# Shaping a minibinder against a DUF19 domain-containing protein

The target, a DUF19 domain-containing protein from an unclassified Halobacteriovorax, or possibly one domain of it: MKILSLLTILFTLNATAGCLEDQTNCDYEFQGCVNFAIQMPYEKDISSMLYRCQEKYLTVITYEQCMSVAEEMIFMRDKNKARAICGTQFGGAFNFDQCLAHAEAQAYTEDITRLGLECFEKQKETITLAQCSQVAALMHFIKDKNYINRYCFEKHF

The starting minibinder: QVVIPPNSLLGNILQNPGKVSPEARRAARRYKRALERARTPEERERIRMEANDELMQILLQDQ

Folding the sequences together gives this model.
Amino acid sequence: MKILSLLTILFTLNATAGCLEDQTNCDYEFQGCVNFAIQMPYEKDISSMLYRCQEKYLTVITYEQCMSVAEEMIFMRDKNKARAICGTQFGGAFNFDQCLAHAEAQAYTEDITRLGLECFEKQKETITLAQCSQVAALMHFIKDKNYINRYCFEKHF
Amino acid sequence: QVVIPPNSLLGNILQNPGKVSPEARRAARRYKRALERARTPEERERIRMEANDELMQILLQDQ
Repeated sequence: MKILSLLTILFTLNATAGCLEDQTNCDYEFQGCVNFAIQMPYEKDISSMLYRCQEKYLTVITYEQCMSVAEEMIFMRDKNKARAICGTQFGGAFNFDQCLAHAEAQAYTEDITRLGLECFEKQKETITLAQCSQVAALMHFIKDKNYINRYCFEKHF
Repeated sequence: QVVIPPNSLLGNILQNPGKVSPEARRAARRYKRALERARTPEERERIRMEANDELMQILLQDQ
């Protein structure tokens, strides 16, 4: 009887580091990592392996590939954490629309609010009334809508 | 007891009626009346949220 070893599986996954030397295979190796993770029999092992896929390939994948890991997560907490990892890696290059889209992608109201307000603060000096409307619409609490809309009223009227 | 925060869009329009269209002024007065008639904190919160959304859309139309 042949017995498949978890150590062999883990060692094989570590051997995929060659992508960092050859940029042409990174999509294949990343997708292979994700496909392996989602087939694991236990939900905690799926989540753990998906985080490892994200961490290993973080500097060689796109934002969209990074965010696709969150879509494969089973639990909302893990989806949100995986999205936050992508925000940390890619957020420095976001324009306003990308910043707002990332904020809207969060699972929890507190995170949507915090990130949306960060997008507003970065755009403040050049923000248009249409952009004011977009970020205010993302706010779930009247105090945050009021904060944005007062600034935007004073700026544009 | 109804308080219209001066930092809200509704409050700004009511205190600066000359800066906005007649439509925005009319909508702002309707929402002020609705807040005065509301009987619960939940109803007032809903009205404040609606006011922000509608008043912003009217202001966008005026741009």

The site is mostly helical. It offers the aromatic rings of F153 and F157, nonpolar surface at L129, A130 and I142, and polar or charged groups at S133, K145, N146, N149 and R150. The binder has 63 residues, so every higher number here belongs to the target. All structures and effects below come from computation, with no binding measurements behind them.

Each variant is built from the best design so far and compared with it. Its swaps are carried forward only where stated.

## Helix 3 and the binder's loops

What happens with E45->S and Q57->E, both in helix 3?

Prediction: Binding is expected to stay about the same. Binder E45 rests against target I142 and Q57 hydrogen-bonds to S133, while neither replacement holds a steady contact. Both interactions therefore seem dispensable in the starting design.

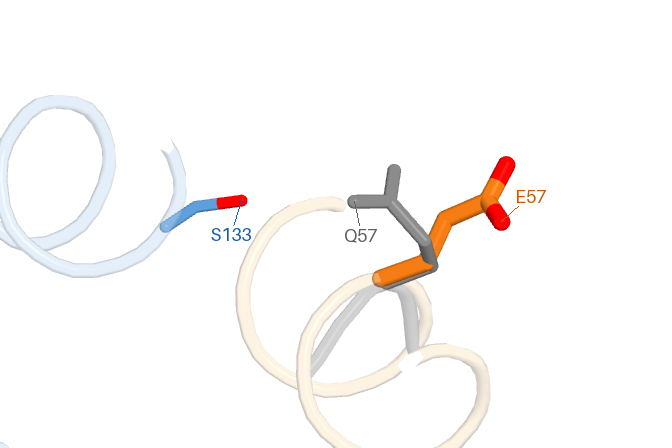
Q57->E beside target S133, with the old side chain gray, the new one orange and the target's residues blue. Dashes in these pictures mark polar contacts in a single prediction; a bond that most other predictions lack is treated as absent in the text.

How do the loop swaps S8->L and N16->W fare?

Prediction: They are expected to hurt greatly. Beforehand, S8 only grazes target N146, and N16 lies against F153. The variant cannot be placed reliably on the target, so its contacts are unknown and neither swap can be singled out.

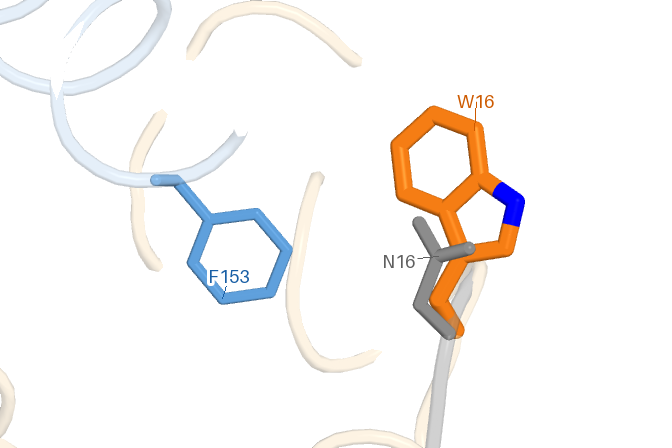
N16->W with target F153.

What do E50->Q and N52->M do in helix 3?

Prediction: Predicted binding is stronger, and this becomes the best design so far. Position 50 has no lasting contact before or after. N52 touches target K145 and hydrogen-bonds to N146 and N149, whereas M52 gives up those bonds and lies against I142 and K145. Elsewhere, binder I13 gains contact with F153, and D53 loses its salt bridge to K145. Nonpolar packing may outweigh the lost polar interactions, although the two swaps are not tested separately.

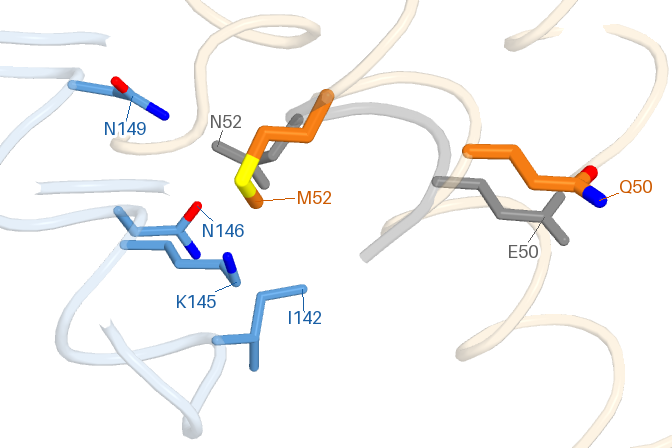
N52->M and E50->Q with target I142, K145, N146 and N149.

## Around target F153, F157 and L129

What follows from I13->M in helix 1 and N16->D in the adjoining loop?

Prediction: Modelled binding is much weaker. Both original residues touch target F153, and the variant has no dependable bound arrangement. Aspartate is about the size of asparagine, but its charge may sit poorly against a nonpolar ring. The swap at 13 could also be responsible.

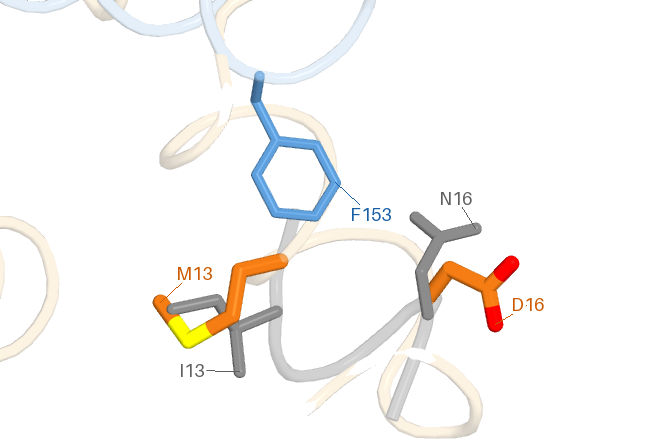
I13->M and N16->D near target F153, overlaid on the earlier design's pose.

How does the binder respond to N12->K and L60->M?

Prediction: This pair is expected to hurt badly. N12 in helix 1 meets target F153, and L60 in helix 3 covers L129 and A130. The new contacts are uncertain, though a lysine at 12 might be repelled by the target's nearby R150.

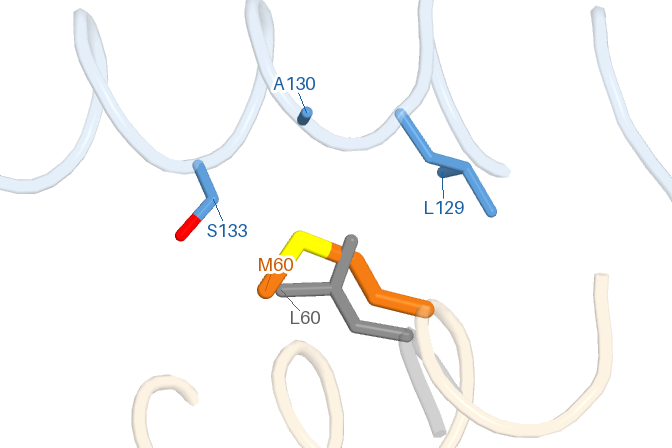
L60->M with target L129, A130 and S133.

What about I13->H together with E45->P?

Prediction: Computed binding is far weaker. I13 leans on target F153 and E45 now just brushes I142, but no trustworthy complex emerges after the swaps. Histidine makes a greasy contact more polar, and proline, lacking a backbone hydrogen-bond donor, may disturb helix 3.

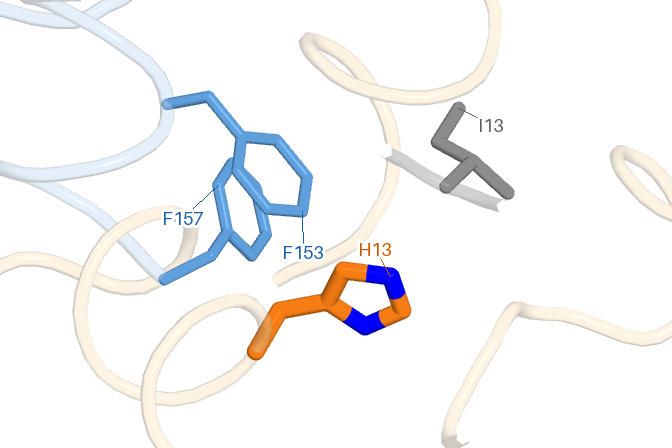
I13->H near target F153 and F157, superposed on the earlier design's pose.

What is the effect of K19->L and L59->M?

Prediction: A large drop in binding is expected. Loop residue K19 and L59 of helix 3 both contact target F157, and with them replaced the binder's position is unresolved. Both new side chains are hydrophobic, which suggests that greasiness alone is not enough beside this ring.

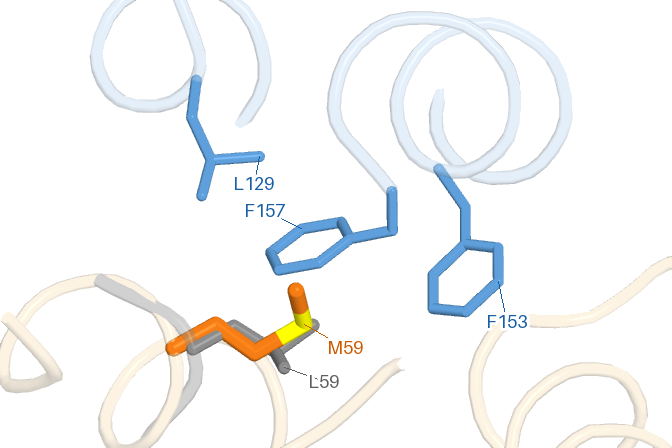
L59->M with target L129, F153 and F157, set on the earlier design's pose.

Where do L9->I and L59->H lead?

Prediction: They lead to much weaker predicted binding. L9 in helix 1 sits against target F153, and L59 against F157; the variant finds no convincing fit. Isoleucine branches closer to the backbone than leucine, and histidine is flat and more polar, so either might spoil the packing.

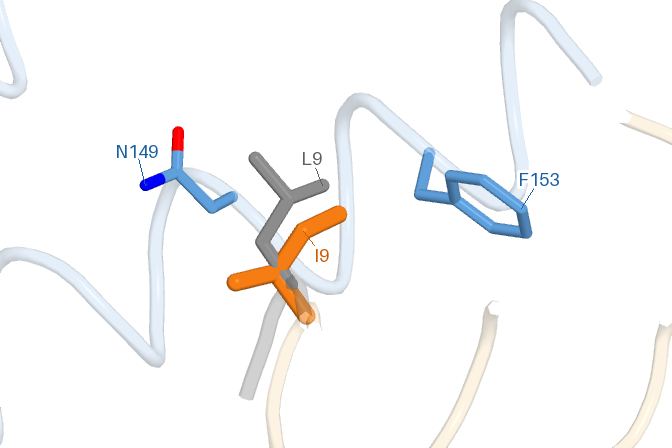
L9->I near target N149 and F153, overlaid on the earlier design's pose.

## From target I142 to R150 and the neighbouring rings

What changes with N7->Q and R48->N?

Prediction: Expected binding is essentially unchanged. In the loop, N7 skims target N146 and R150, while the longer Q7 settles against R150. In helix 3, N48 touches I142 as R48 does, so that contact apparently needs neither arginine's length nor its charge.

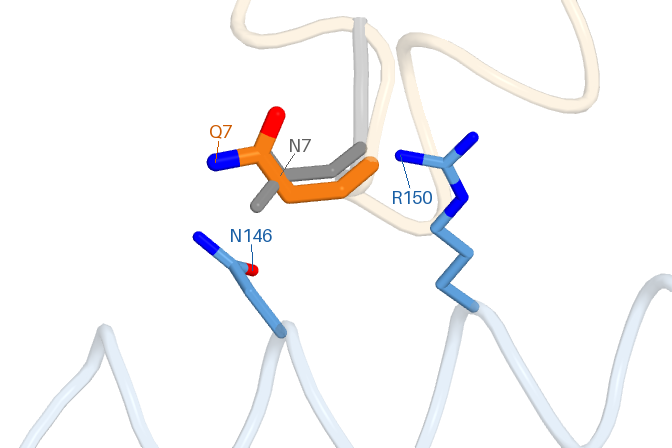
N7->Q with target N146 and R150.

How does L9->Y fare alongside E45->P?

Prediction: The swaps are expected to hurt severely. L9 contacts target F153 and E45 lightly touches I142, but their replacements cannot be located with confidence. Tyrosine may fit leucine's space poorly, and proline may again distort helix 3.

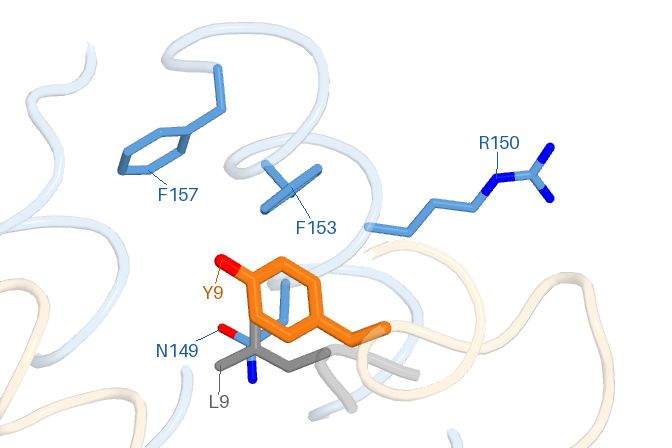
L9->Y with target N149, R150, F153 and F157, superposed on the earlier design's pose.

What comes of P5->D and E42->A?

Prediction: They are expected to help, and both are carried forward. Loop residue P5 has no stable contact, whereas D5 hydrogen-bonds to target N146. Position 42 in helix 3 has no steady partner in either form, and binder R48 and M49 lose contact with I142. A carboxylate is a good hydrogen-bond acceptor and plausibly suits a patch flanked by positive K145 and R150, though A42 could contribute indirectly.

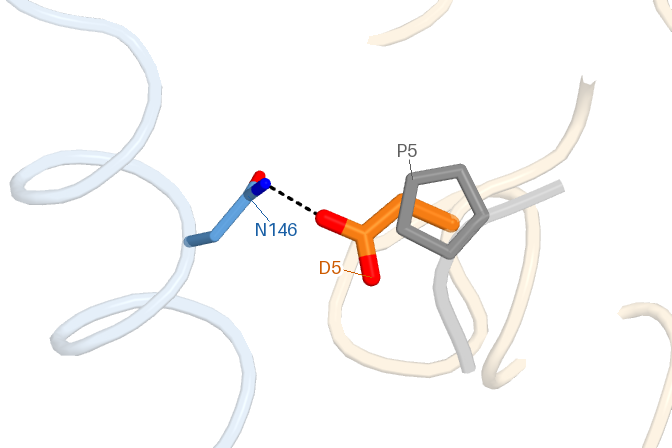
P5->D with target N146.

What happens with N16->L and M49->E?

Prediction: Modelled binding weakens sharply. N16 lies on target F153, and M49 of helix 3 on K145. Leucine near a ring and glutamate near a lysine look reasonable chemically, yet no reliable complex results, and the contacts do not explain why.

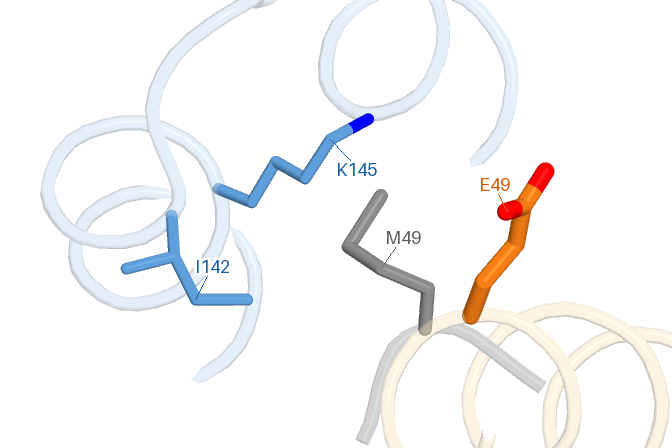
M49->E near target I142 and K145, set on the earlier design's pose.

How do E45->D and L59->I affect helix 3's fit?

Prediction: Much weaker binding is expected. E45 has only a glancing contact with target I142, while L59 presses on F157; the variant's placement is uncertain. Since serine at 45 is tolerated in an earlier variant, the altered branching at 59 is the likelier cause, though unproven.

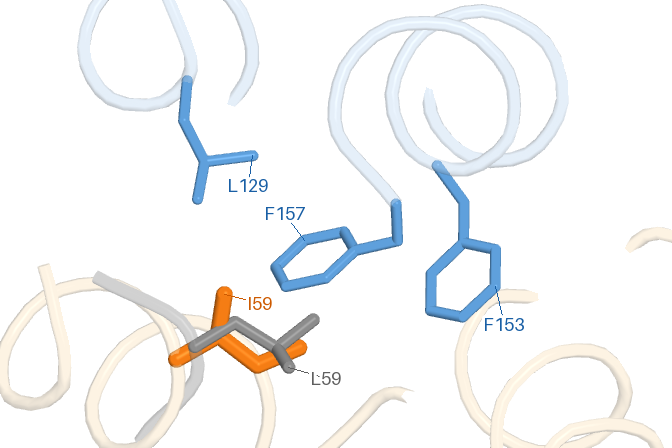
L59->I with target L129, F153 and F157.

What do N7->V and L9->N bring?

Prediction: Computed binding falls steeply. At this stage N7 both touches and hydrogen-bonds to target R150, and L9 meets F153. The new contacts cannot be trusted, but valine's side chain cannot hydrogen-bond, and asparagine offers a ring less nonpolar surface than leucine does.

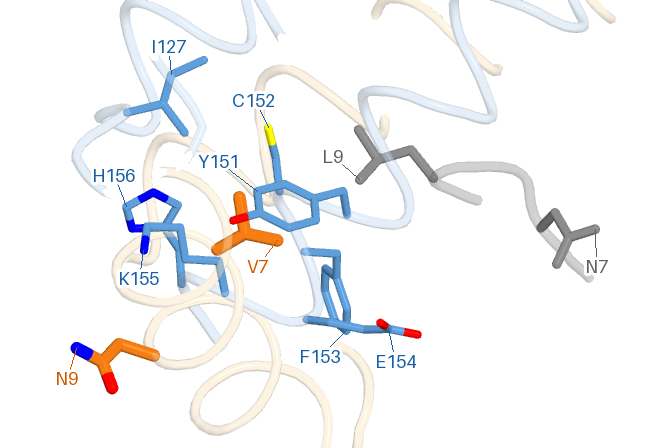
N7->V and L9->N overlaid on the earlier design's pose, with target residues including Y151, F153 and H156.

What results from N12->L and E45->Y?

Prediction: Predicted binding is stronger, making this the best design so far. L12 keeps N12's contact with target F153 and adds R150, while Y45 lies against I142, which E45 hardly reaches. Binder M49 regains I142 as M52 leaves it, and I13 loses F153. Both swaps bring more nonpolar surface to the interface, a plausible source of the gain, but their shares cannot be separated.

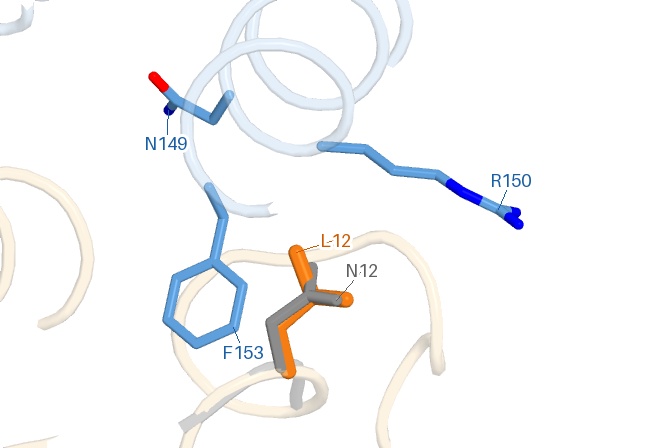
N12->L with target N149, R150 and F153.

## Helix 1 and the far end of helix 3

How do L12->Y and L59->M compare?

Prediction: They are expected to hurt greatly. L12 spans target R150 and F153, and L59 now spans F153 and F157. No clear binding position survives the swaps. Tyrosine may be too bulky, but L59->M also appears in an earlier variant with much weaker predicted binding.

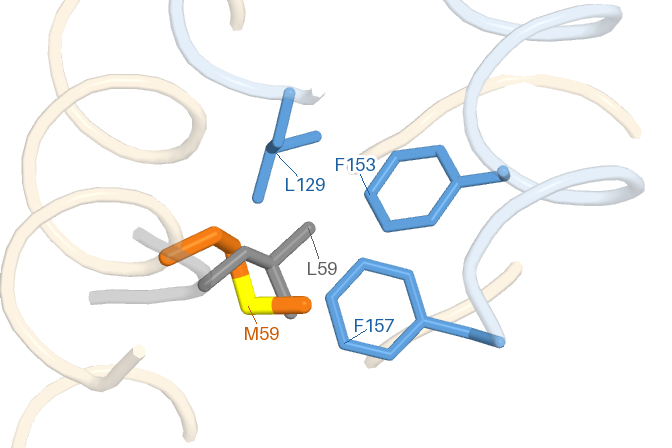
L59->M with target L129, F153 and F157.

What about M52->E with L60->Q?

Prediction: Modelled binding holds about level. E52 keeps M52's contact with target K145 and adds hydrogen bonds to N149, one involving backbone. Q60 covers L129 and A130 as leucine does. Binder Y45 gains a hydrogen bond to the I142 backbone, and M49 reaches H140 and F141. However, D5 loses its bond to N146, and K19 and Q63 leave F157, so gains and losses may cancel.

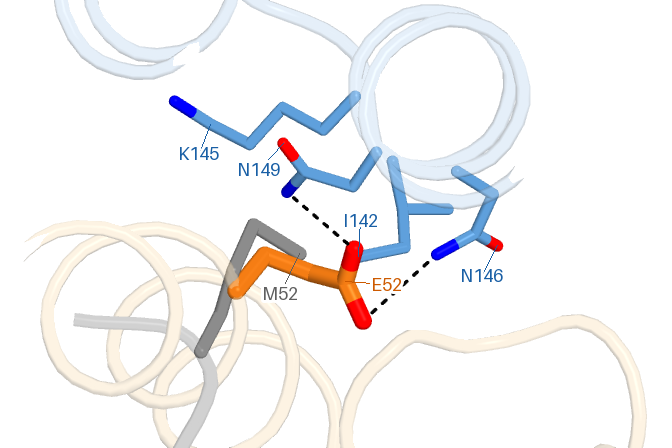
M52->E with target I142, K145, N146 and N149.

And if K19->Q accompanies L60->Q?

Prediction: Expected binding is weaker. Q19 only brushes target F157, where K19 makes fuller contact, and Q60 keeps L129 but loses A130. Thinner packing at both spots may explain this. Because L60->Q is tolerated alongside M52->E, its effect may depend on its partner.

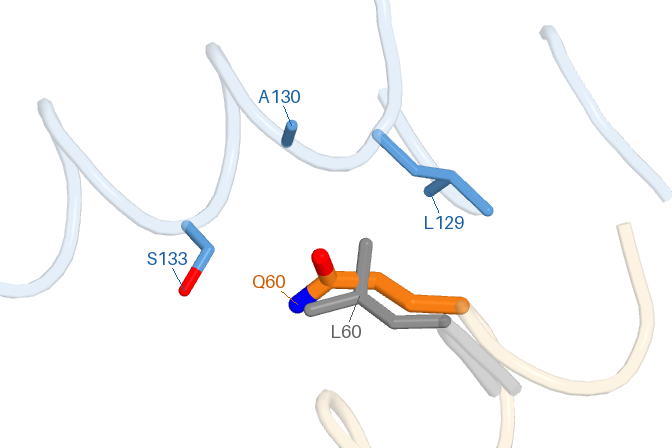
L60->Q with target L129, A130 and S133.

What do L9->Y and L12->F do in helix 1?

Prediction: Computed binding is far weaker. Both leucines contact target F153, with L12 also on R150, and the variant cannot be seated reliably. Two added rings may crowd a surface that the leucines already fit.

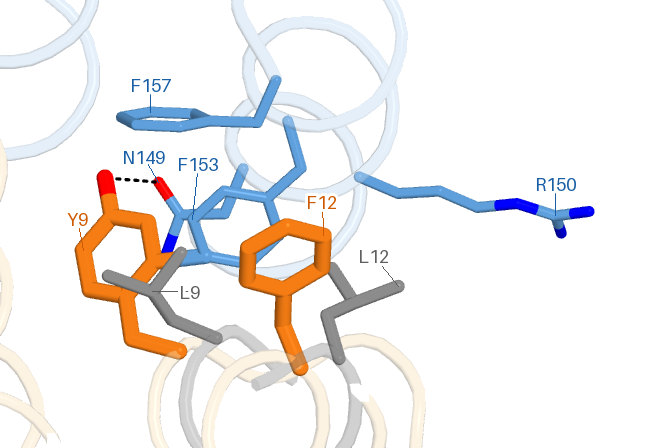
L9->Y and L12->F with target N149, R150, F153 and F157.

## The whole interface

The best design overall carries P5->D, N12->L, E42->A, E45->Y, E50->Q and N52->M. Its predicted binding is far stronger than the starting design's, and its interface is modelled with confidence.

Its sequence: QVVIDPNSLLGLILQNPGKVSPEARRAARRYKRALERARTPAERYRIRMQAMDELMQILLQDQ

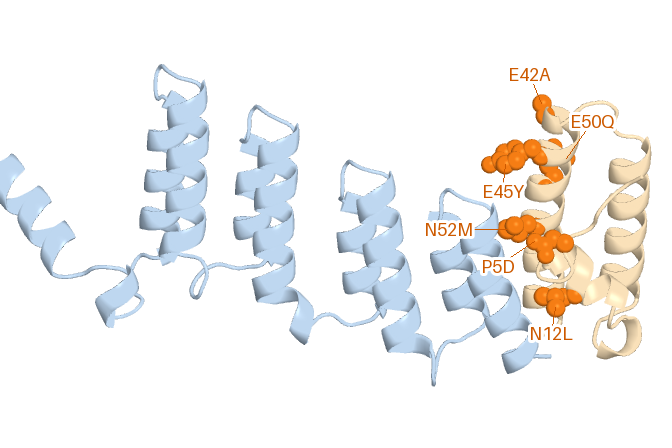
The final complex, with the target pale blue, the binder pale orange and side chains that differ from the start as orange spheres.

What does this target want from a binder?

The predictions favor leucines at binder positions 9, 12 and 59 around target F153 and F157, supported by N16, K19 and V20. Along helix 3, they favor ample nonpolar surface: Y45, M49 and M52 over target I142 and K145, and M56 and L60 near L129. Polar loop residues D5 and N7 supply hydrogen bonds to target N146 and R150. Positions 48 and 57 seem more tolerant.

The predictions argue against replacing L9, I13, N16 or L59, even with similar residues, since every variant doing so fares far worse. They also caution against lysine or an aromatic ring at 12, and proline at 45. All swaps come in pairs, so these preferences for single positions remain inferences.